# Nanobody against a bacterial ArsR-type HTH domain: changes at the interface

## The target and its site

The target is a bacterial protein annotated as an HTH arsR-type domain, a fold best known from DNA-binding transcription regulators. The sequence used here may be one domain of a longer protein.

Target sequence: MPKRVIKSVADLFGVLSNPIRLQIIILLSEGEKDVKEIHEQLGLSSSNVSQHLAILRTHHLVDLRREGTHVFYKLHTKKVIDVIRKAIELFELELSEAEAIREIIDKVRI

The binder is a nanobody of 118 residues. Both chains are numbered sequentially from their first residue, so these are not standard antibody numbers.

Starting nanobody: QVQLVETGGGLVQAGGSLRLSCATSGFILSIFRAGWYRQAPGKERELVASITVGGRTKYADSVKGRFTISRDNAKNTISLEMNSLKPDDTAVYYCNIRLIGFPLFENWGQGTQVTVSS

Modelled complex:
Amino acid sequence: MPKRVIKSVADLFGVLSNPIRLQIIILLSEGEKDVKEIHEQLGLSSSNVSQHLAILRTHHLVDLRREGTHVFYKLHTKKVIDVIRKAIELFELELSEAEAIREIIDKVRI
Amino acid sequence: QVQLVETGGGLVQAGGSLRLSCATSGFILSIFRAGWYRQAPGKERELVASITVGGRTKYADSVKGRFTISRDNAKNTISLEMNSLKPDDTAVYYCNIRLIGFPLFENWGQGTQVTVSS
């Protein structure tokens, strides 16, 4: 069964690979929001945001709650934030290494 | 509601110490780069110290060895320990959070006054 697990993990990273979906996840880490709040804060159309929310919901990254005529979204689990944090840490390591190499290059040229 | 609230400022004699605290709420601090900035009257706001998501720190040359930035993601707190204070450290100190590449998520506190008398 490794192929099913590998595919599921790959699909998760595919969902996370979109900057709009990352920003939606980060907004929802602040608390529940409806579509209006999300699209206004991102400066995107309501239909664009709704498409991304549908993708996030299909992949179990957000949950939907209805209150009258309003629909609210929240993160299914905060664990997705841990994935984002680790990706940022990995990127920060790369930047730190590039800065160290530049310092060495500058010292050699002088 | 995203909030950053600085405390711990005040009046202190030269050579003294202060500890600033920035209480954060309404967001998950652990994914943000954090920093302390200061602004003296008539001057531009300047970076004092920063701390990355992974915990690496950087300091302005004027405060190295005297100031220490730290973060506690579990307590939603960013701190600045200030030792060997000088009159030139007198300023309003602001905490800041940001996410590289996503300027929408930058936020500032309202600031806390630090006054160092000779």

Every structure here is a computer prediction, and every verdict on binding is inferred from such predictions; nothing has been measured.

The site is helical and mixed in character. One part, around target residues Gln23, Ile26 and Leu27, is largely greasy, with Glu30 at its edge and Gln41 and Leu42 nearby. The other runs from target Lys78 to Glu99 and carries several acids, among them Glu92 and Glu99, alongside Arg85 and Ile88.

In the starting model, the nanobody's CDR3 covers the greasy part with Phe102 and Phe105. CDR1 contributes Ile28 and Ile31, which pack against target residues including Ile26, Ile81 and Arg85. CDR2 lies along the acidic stretch: Thr52, Val53 and Gly54 meet Glu92, Arg56 packs on Ser96, and Lys58 forms a salt bridge with Glu99.

## Val53Ala

The Val53Ala mutant scores far below the starting design, which remains the current lead. In CDR2, Val53 packs on target Arg85, Ile88 and Glu92, and its backbone hydrogen-bonds to Glu92. Ala53 keeps the backbone bond but loses the side-chain packing. The likely reason is size: a lone methyl group offers too little greasy surface to replace valine's.

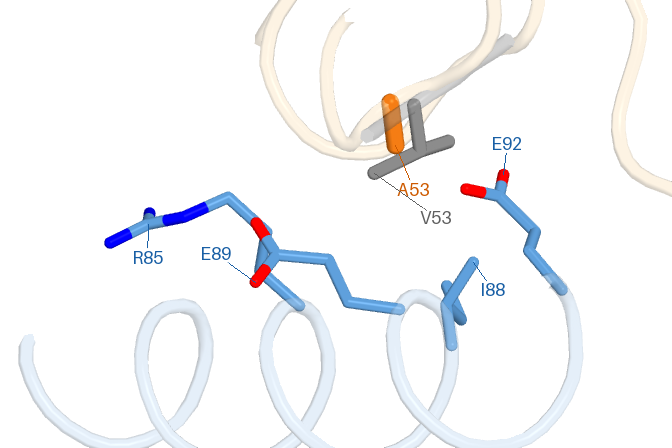
Close-up of Val53Ala, with the old side chain in gray, the new one in orange and target residues Arg85, Ile88, Glu89 and Glu92 in blue. Only one of the repeated predictions is pictured each time, with dashes for its possible hydrogen bonds; the text counts only contacts that most of the models share.

## Phe105Asn

With Phe105Asn, the modelled interaction gets much weaker, and the current lead stays as it is. Phe105 sits in CDR3 and packs on target Gln23, Ile26 and Leu27. Asn105 holds no lasting contact with the target. A small polar side chain is probably a poor substitute for an aromatic ring over a greasy patch.

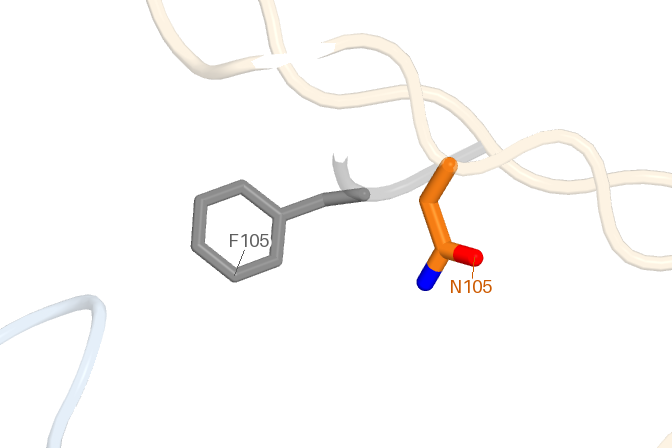
Close-up of Phe105Asn, with the old binder laid onto the new pose and no target residue close enough to be drawn.

## Leu104Ile

The Leu104Ile mutant scores above the current lead and takes its place, so Ile104 is carried forward. This CDR3 residue lies at the edge of the interface, where leucine only grazes target Gln23, Gln41 and Leu42. Isoleucine touches the same three residues just as lightly. The two side chains are equally greasy and differ only in shape, and the contacts do not explain the predicted gain.

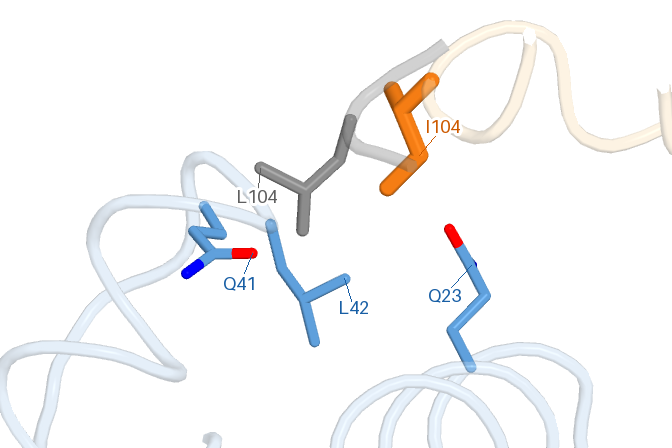
Close-up of Leu104Ile, with target residues Gln23, Gln41 and Leu42.

## Val53Gly

Val53Gly leaves the modelled interaction much weaker, and the Ile104 design remains the current lead. The valine packs on target Arg85, Ile88 and Glu92. Glycine has no side chain to do this, which probably accounts for much of the loss. The model does not place the mutant dependably, however, so the fate of the backbone hydrogen bond to Glu92 cannot be read from it.

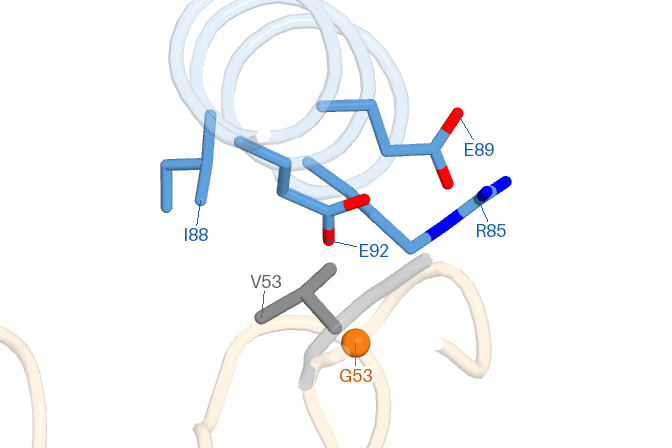
Close-up of Val53Gly, with target residues Arg85, Ile88, Glu89 and Glu92.

## Ser50Gln

Scoring below the current lead, though not drastically so, the Ser50Gln mutant is not carried forward. Ser50 belongs to CDR2 but has no lasting contact with the target, and neither does the longer, still polar Gln50. The contacts therefore give no reason for the drop. Even a position that seems idle in the model can matter to the prediction.

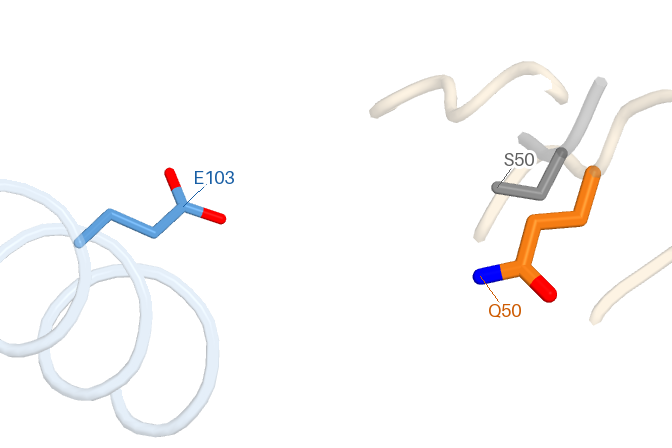
Close-up of Ser50Gln, with target residue Glu103.

## Ser30Trp

The modelled interaction gets much weaker with Ser30Trp, so serine stays in the current lead. Ser30, in CDR1, makes only slight contact with target Arg85. Trp30 packs on Ile81, Asp82 and Arg85, and the neighbouring Phe27 now packs on Glu30. On paper the mutant has more contacts than before, and nothing in them explains the fall. Added contact area is evidently no guarantee of a better prediction.

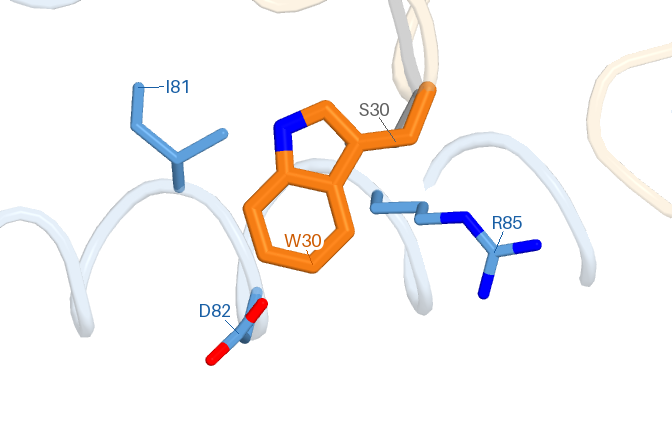
Close-up of Ser30Trp, with target residues Ile81, Asp82 and Arg85.

## Phe105Leu

Phe105Leu scores far below the current lead, which keeps its phenylalanine. Leucine is greasy too, but it makes only light contact with target Ile26 and Glu30, whereas Phe105 packs on Gln23, Ile26 and Leu27. Phe102 picks up packing on Ile26, which does not rescue the prediction. Leucine is smaller and lacks the flat ring, so it probably covers less of the patch.

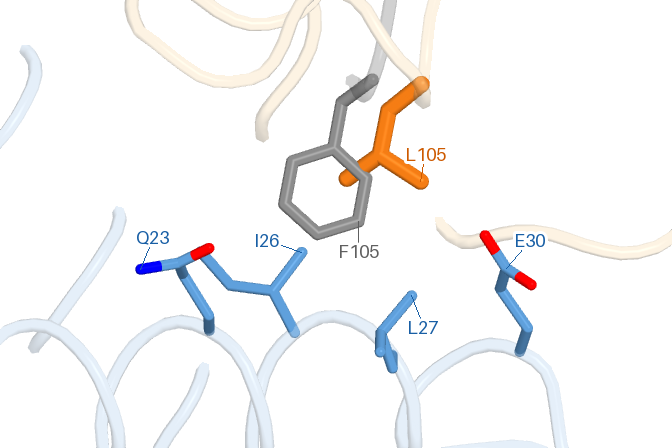
Close-up of Phe105Leu, with target residues Gln23, Ile26, Leu27 and Glu30.

## Phe105Ile

Here, too, the modelled interaction is much weaker, and the current lead is unchanged. Ile105 would have to replace the packing of Phe105 on target Gln23, Ile26 and Leu27, but the model settles on no reliable placement for it, so its own contacts cannot be judged. The result is consistent with a need for more than greasiness here; isoleucine, like leucine, is smaller than phenylalanine and has no ring.

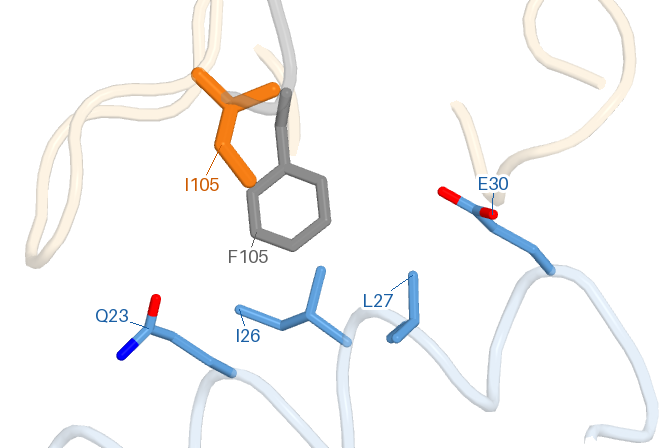
Close-up of Phe105Ile, with target residues Gln23, Ile26, Leu27 and Glu30.

## Phe102Tyr

The Phe102Tyr mutant scores above the current lead and replaces it; Tyr102 now joins Ile104. In CDR3, Phe102 packs on target Gln23, and Tyr102 does the same. The change keeps the aromatic ring and adds a hydroxyl group. That extra polarity may suit the surroundings of a polar glutamine, but no new contact appears, so the reason stays tentative.

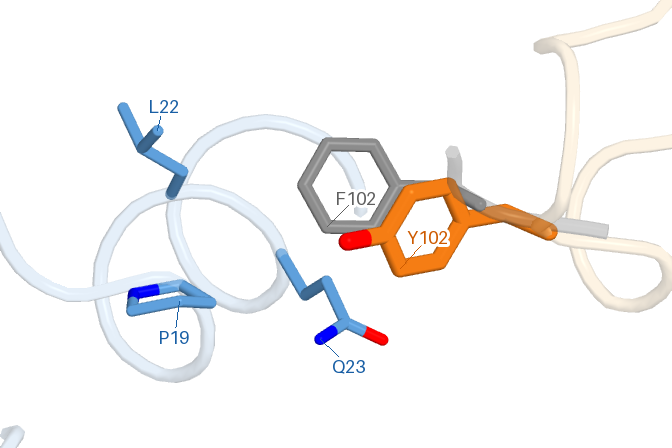
Close-up of Phe102Tyr, with target residues Pro19, Leu22 and Gln23.

## Thr52Trp

Thr52Trp leaves the score about level with the current lead, and threonine is kept. In CDR2, Thr52 both hydrogen-bonds to target Glu92 and packs on it. Trp52 gives up the hydrogen bond but still packs on Glu92 and adds Leu95. A plausible reading is an even trade, with greasy contact making up for a lost polar one.

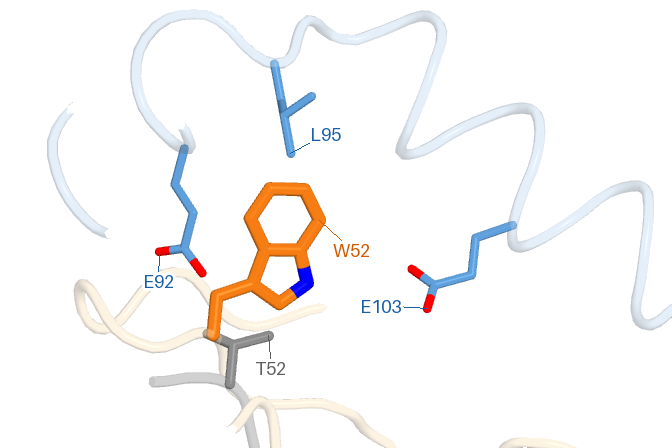
Close-up of Thr52Trp, with target residues Glu92, Leu95 and Glu103.

## Phe105Arg

This mutant scores far below the current lead and is dropped. Arg105 does find partners: a salt bridge with target Glu30 and a hydrogen bond to Gln41. In exchange, the packing of Phe105 on Gln23, Ile26 and Leu27 disappears. Elsewhere, Ile31 gains packing on Ile88 while Val2, in the framework, loses its packing on Glu30. The new polar bonds probably do not repay the loss of greasy contact.

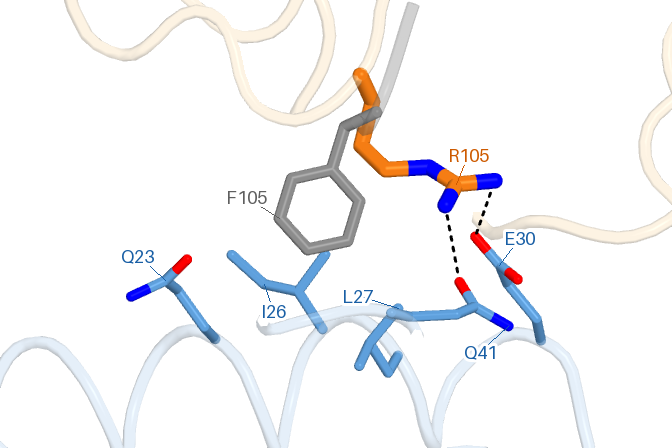
Close-up of Phe105Arg, with target residues Gln23, Ile26, Leu27, Glu30 and Gln41.

## Arg56Val

Without the arginine, the modelled interaction becomes much weaker, and the current lead retains Arg56. In that design this CDR2 residue packs on target Ser96 and forms a salt bridge with Glu99. Val56 has no lasting contact with the target. Valine carries no charge, so it cannot pair with the acid, and that is the likeliest cause of the drop.

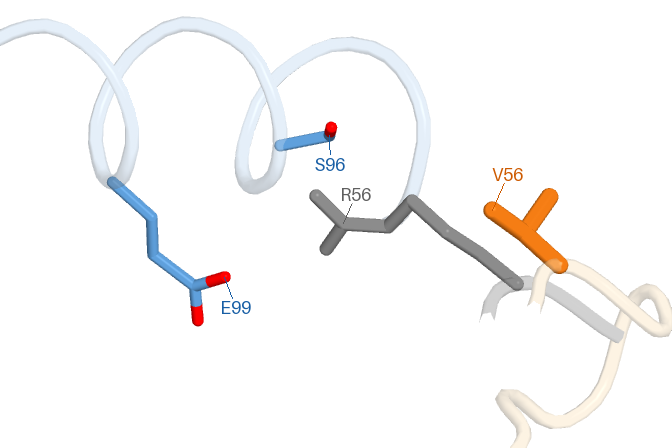
Close-up of Arg56Val, with target residues Ser96 and Glu99.

## Val53Arg

Val53Arg also scores far below the current lead, so valine stays. Target Glu92 is close by and might seem to invite a positive charge, yet Val53 also packs on Ile88 and on Arg85, which is itself positive. A long, charged side chain is probably ill suited to that mixed pocket. The model gives no trustworthy placement for Arg53, so its actual contacts remain unknown.

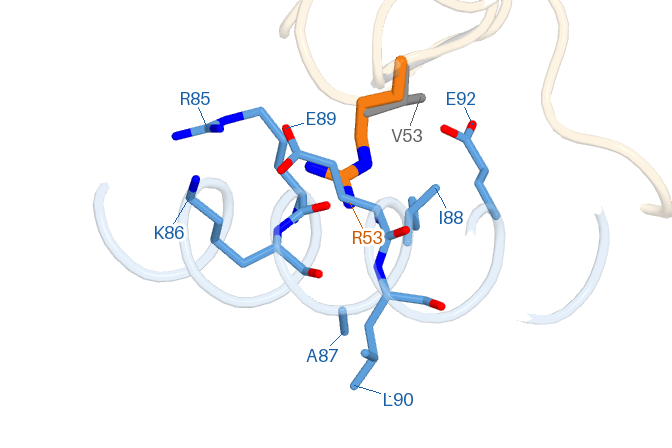
Close-up of Val53Arg, with the mutant laid onto the earlier design's pose and target residues including Arg85, Ile88, Glu89 and Glu92.

## Ile104Phe

The Ile104Phe mutant shows a much weaker modelled interaction, and Ile104 stays in the current lead. Isoleucine makes light contact with target Gln23, Gln41 and Leu42; Phe104 has no lasting contact at all. The bulkier ring may simply not fit at this edge of CDR3, although such slight contacts are a thin basis for explaining so large a drop.

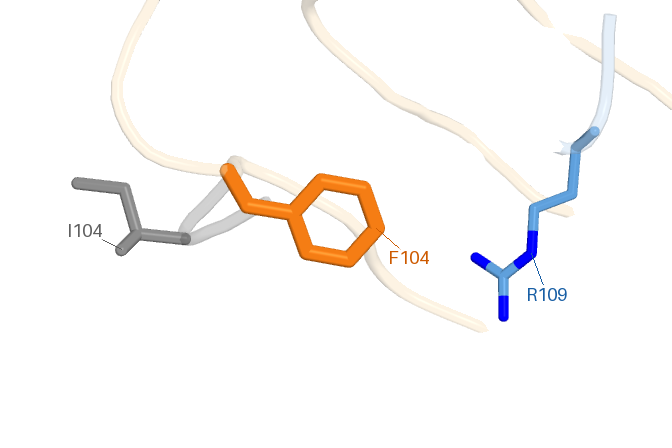
Close-up of Ile104Phe, with the old binder laid onto the new pose and target residue Arg109.

## Phe27Met

Phe27Met scores about the same as the current lead, which is left unchanged. Phe27, in CDR1, lightly touches target Ser29 and Glu30, and Met27 keeps only the touch on Glu30. Both side chains are greasy and neither is deeply engaged, which probably explains why the exchange matters so little.

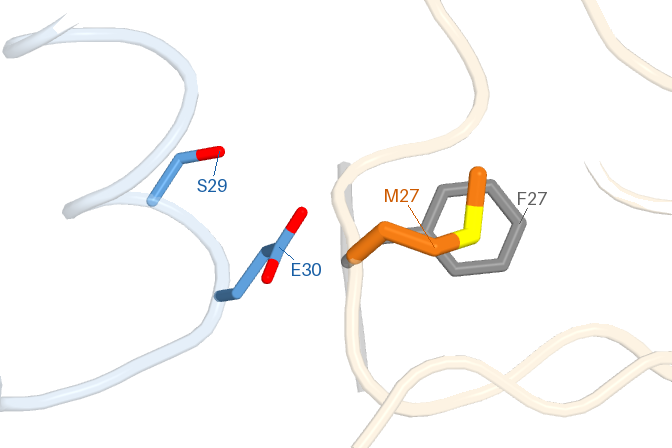
Close-up of Phe27Met, with target residues Ser29 and Glu30.

## Phe105Tyr

Even this conservative change scores far below the current lead, and Phe105 is retained. Tyr105 hydrogen-bonds to target Glu30 and packs on it, but the packing on Gln23, Ile26 and Leu27 is gone. The added hydroxyl probably favors the acid at the edge of the patch over its greasy middle.

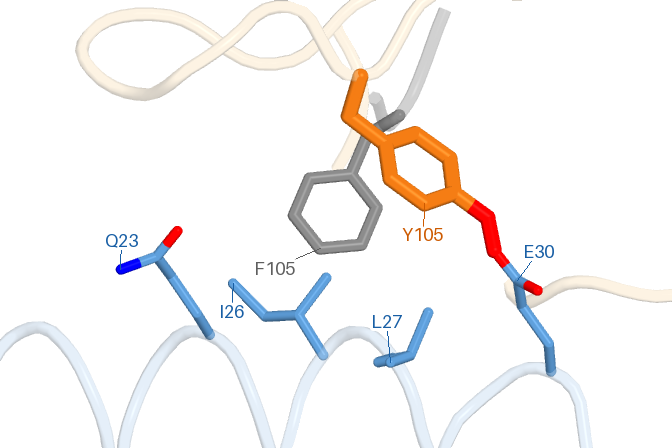
Close-up of Phe105Tyr, with target residues Gln23, Ile26, Leu27 and Glu30.

## The best design

The overall best is the starting nanobody with two changes, Leu104Ile and Phe102Tyr, each of which raised the score when it was made. It scores above the starting design, and its predicted interface is confident.

Final nanobody: QVQLVETGGGLVQAGGSLRLSCATSGFILSIFRAGWYRQAPGKERELVASITVGGRTKYADSVKGRFTISRDNAKNTISLEMNSLKPDDTAVYYCNIRLIGYPIFENWGQGTQVTVSS

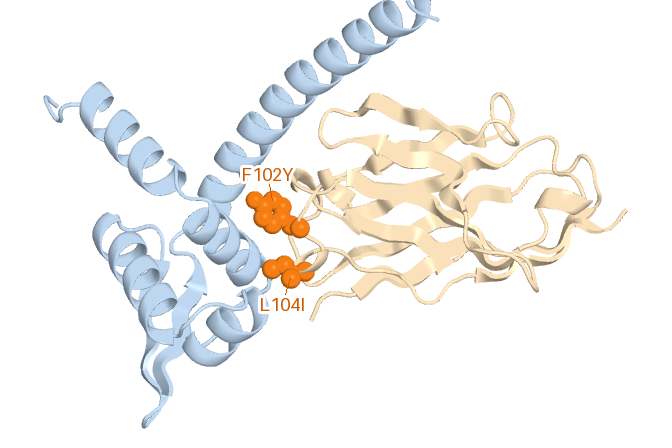
The whole final complex, with the target in pale blue, the binder in pale orange and the side chains that differ from the start as orange spheres.

## What this target wants from a binder

The predictions favor a greasy anchor in CDR3, a matched CDR2 and restraint around them.

Phenylalanine at binder position 105 is the clearest preference. Asparagine, arginine, leucine, isoleucine and tyrosine all score far lower, so neither greasiness alone nor an aromatic ring alone is enough. Polar bonds to target Glu30 or Gln41 do not make up for lost packing on Gln23, Ile26 and Leu27.

Position 53 favors valine, a mid-sized greasy side chain against target Arg85, Ile88 and Glu92. Alanine and glycine are too small, and arginine fares no better. At position 56, arginine suits the acidic Glu99, and the one uncharged replacement tried, valine, does badly. Lys58 pairs with the same acid, but no change tests it.

Nearby positions ask for subtler choices. Position 102 favors tyrosine over phenylalanine beside Gln23, and position 104 favors isoleucine over leucine and, by a wide margin, over phenylalanine. Positions 27 and 52 tolerate the single change tried at each.

What to avoid is bulk added for its own sake: tryptophan at position 30 gains contacts and still scores far lower. Serine at position 50 is also best left alone, though the contacts do not show why.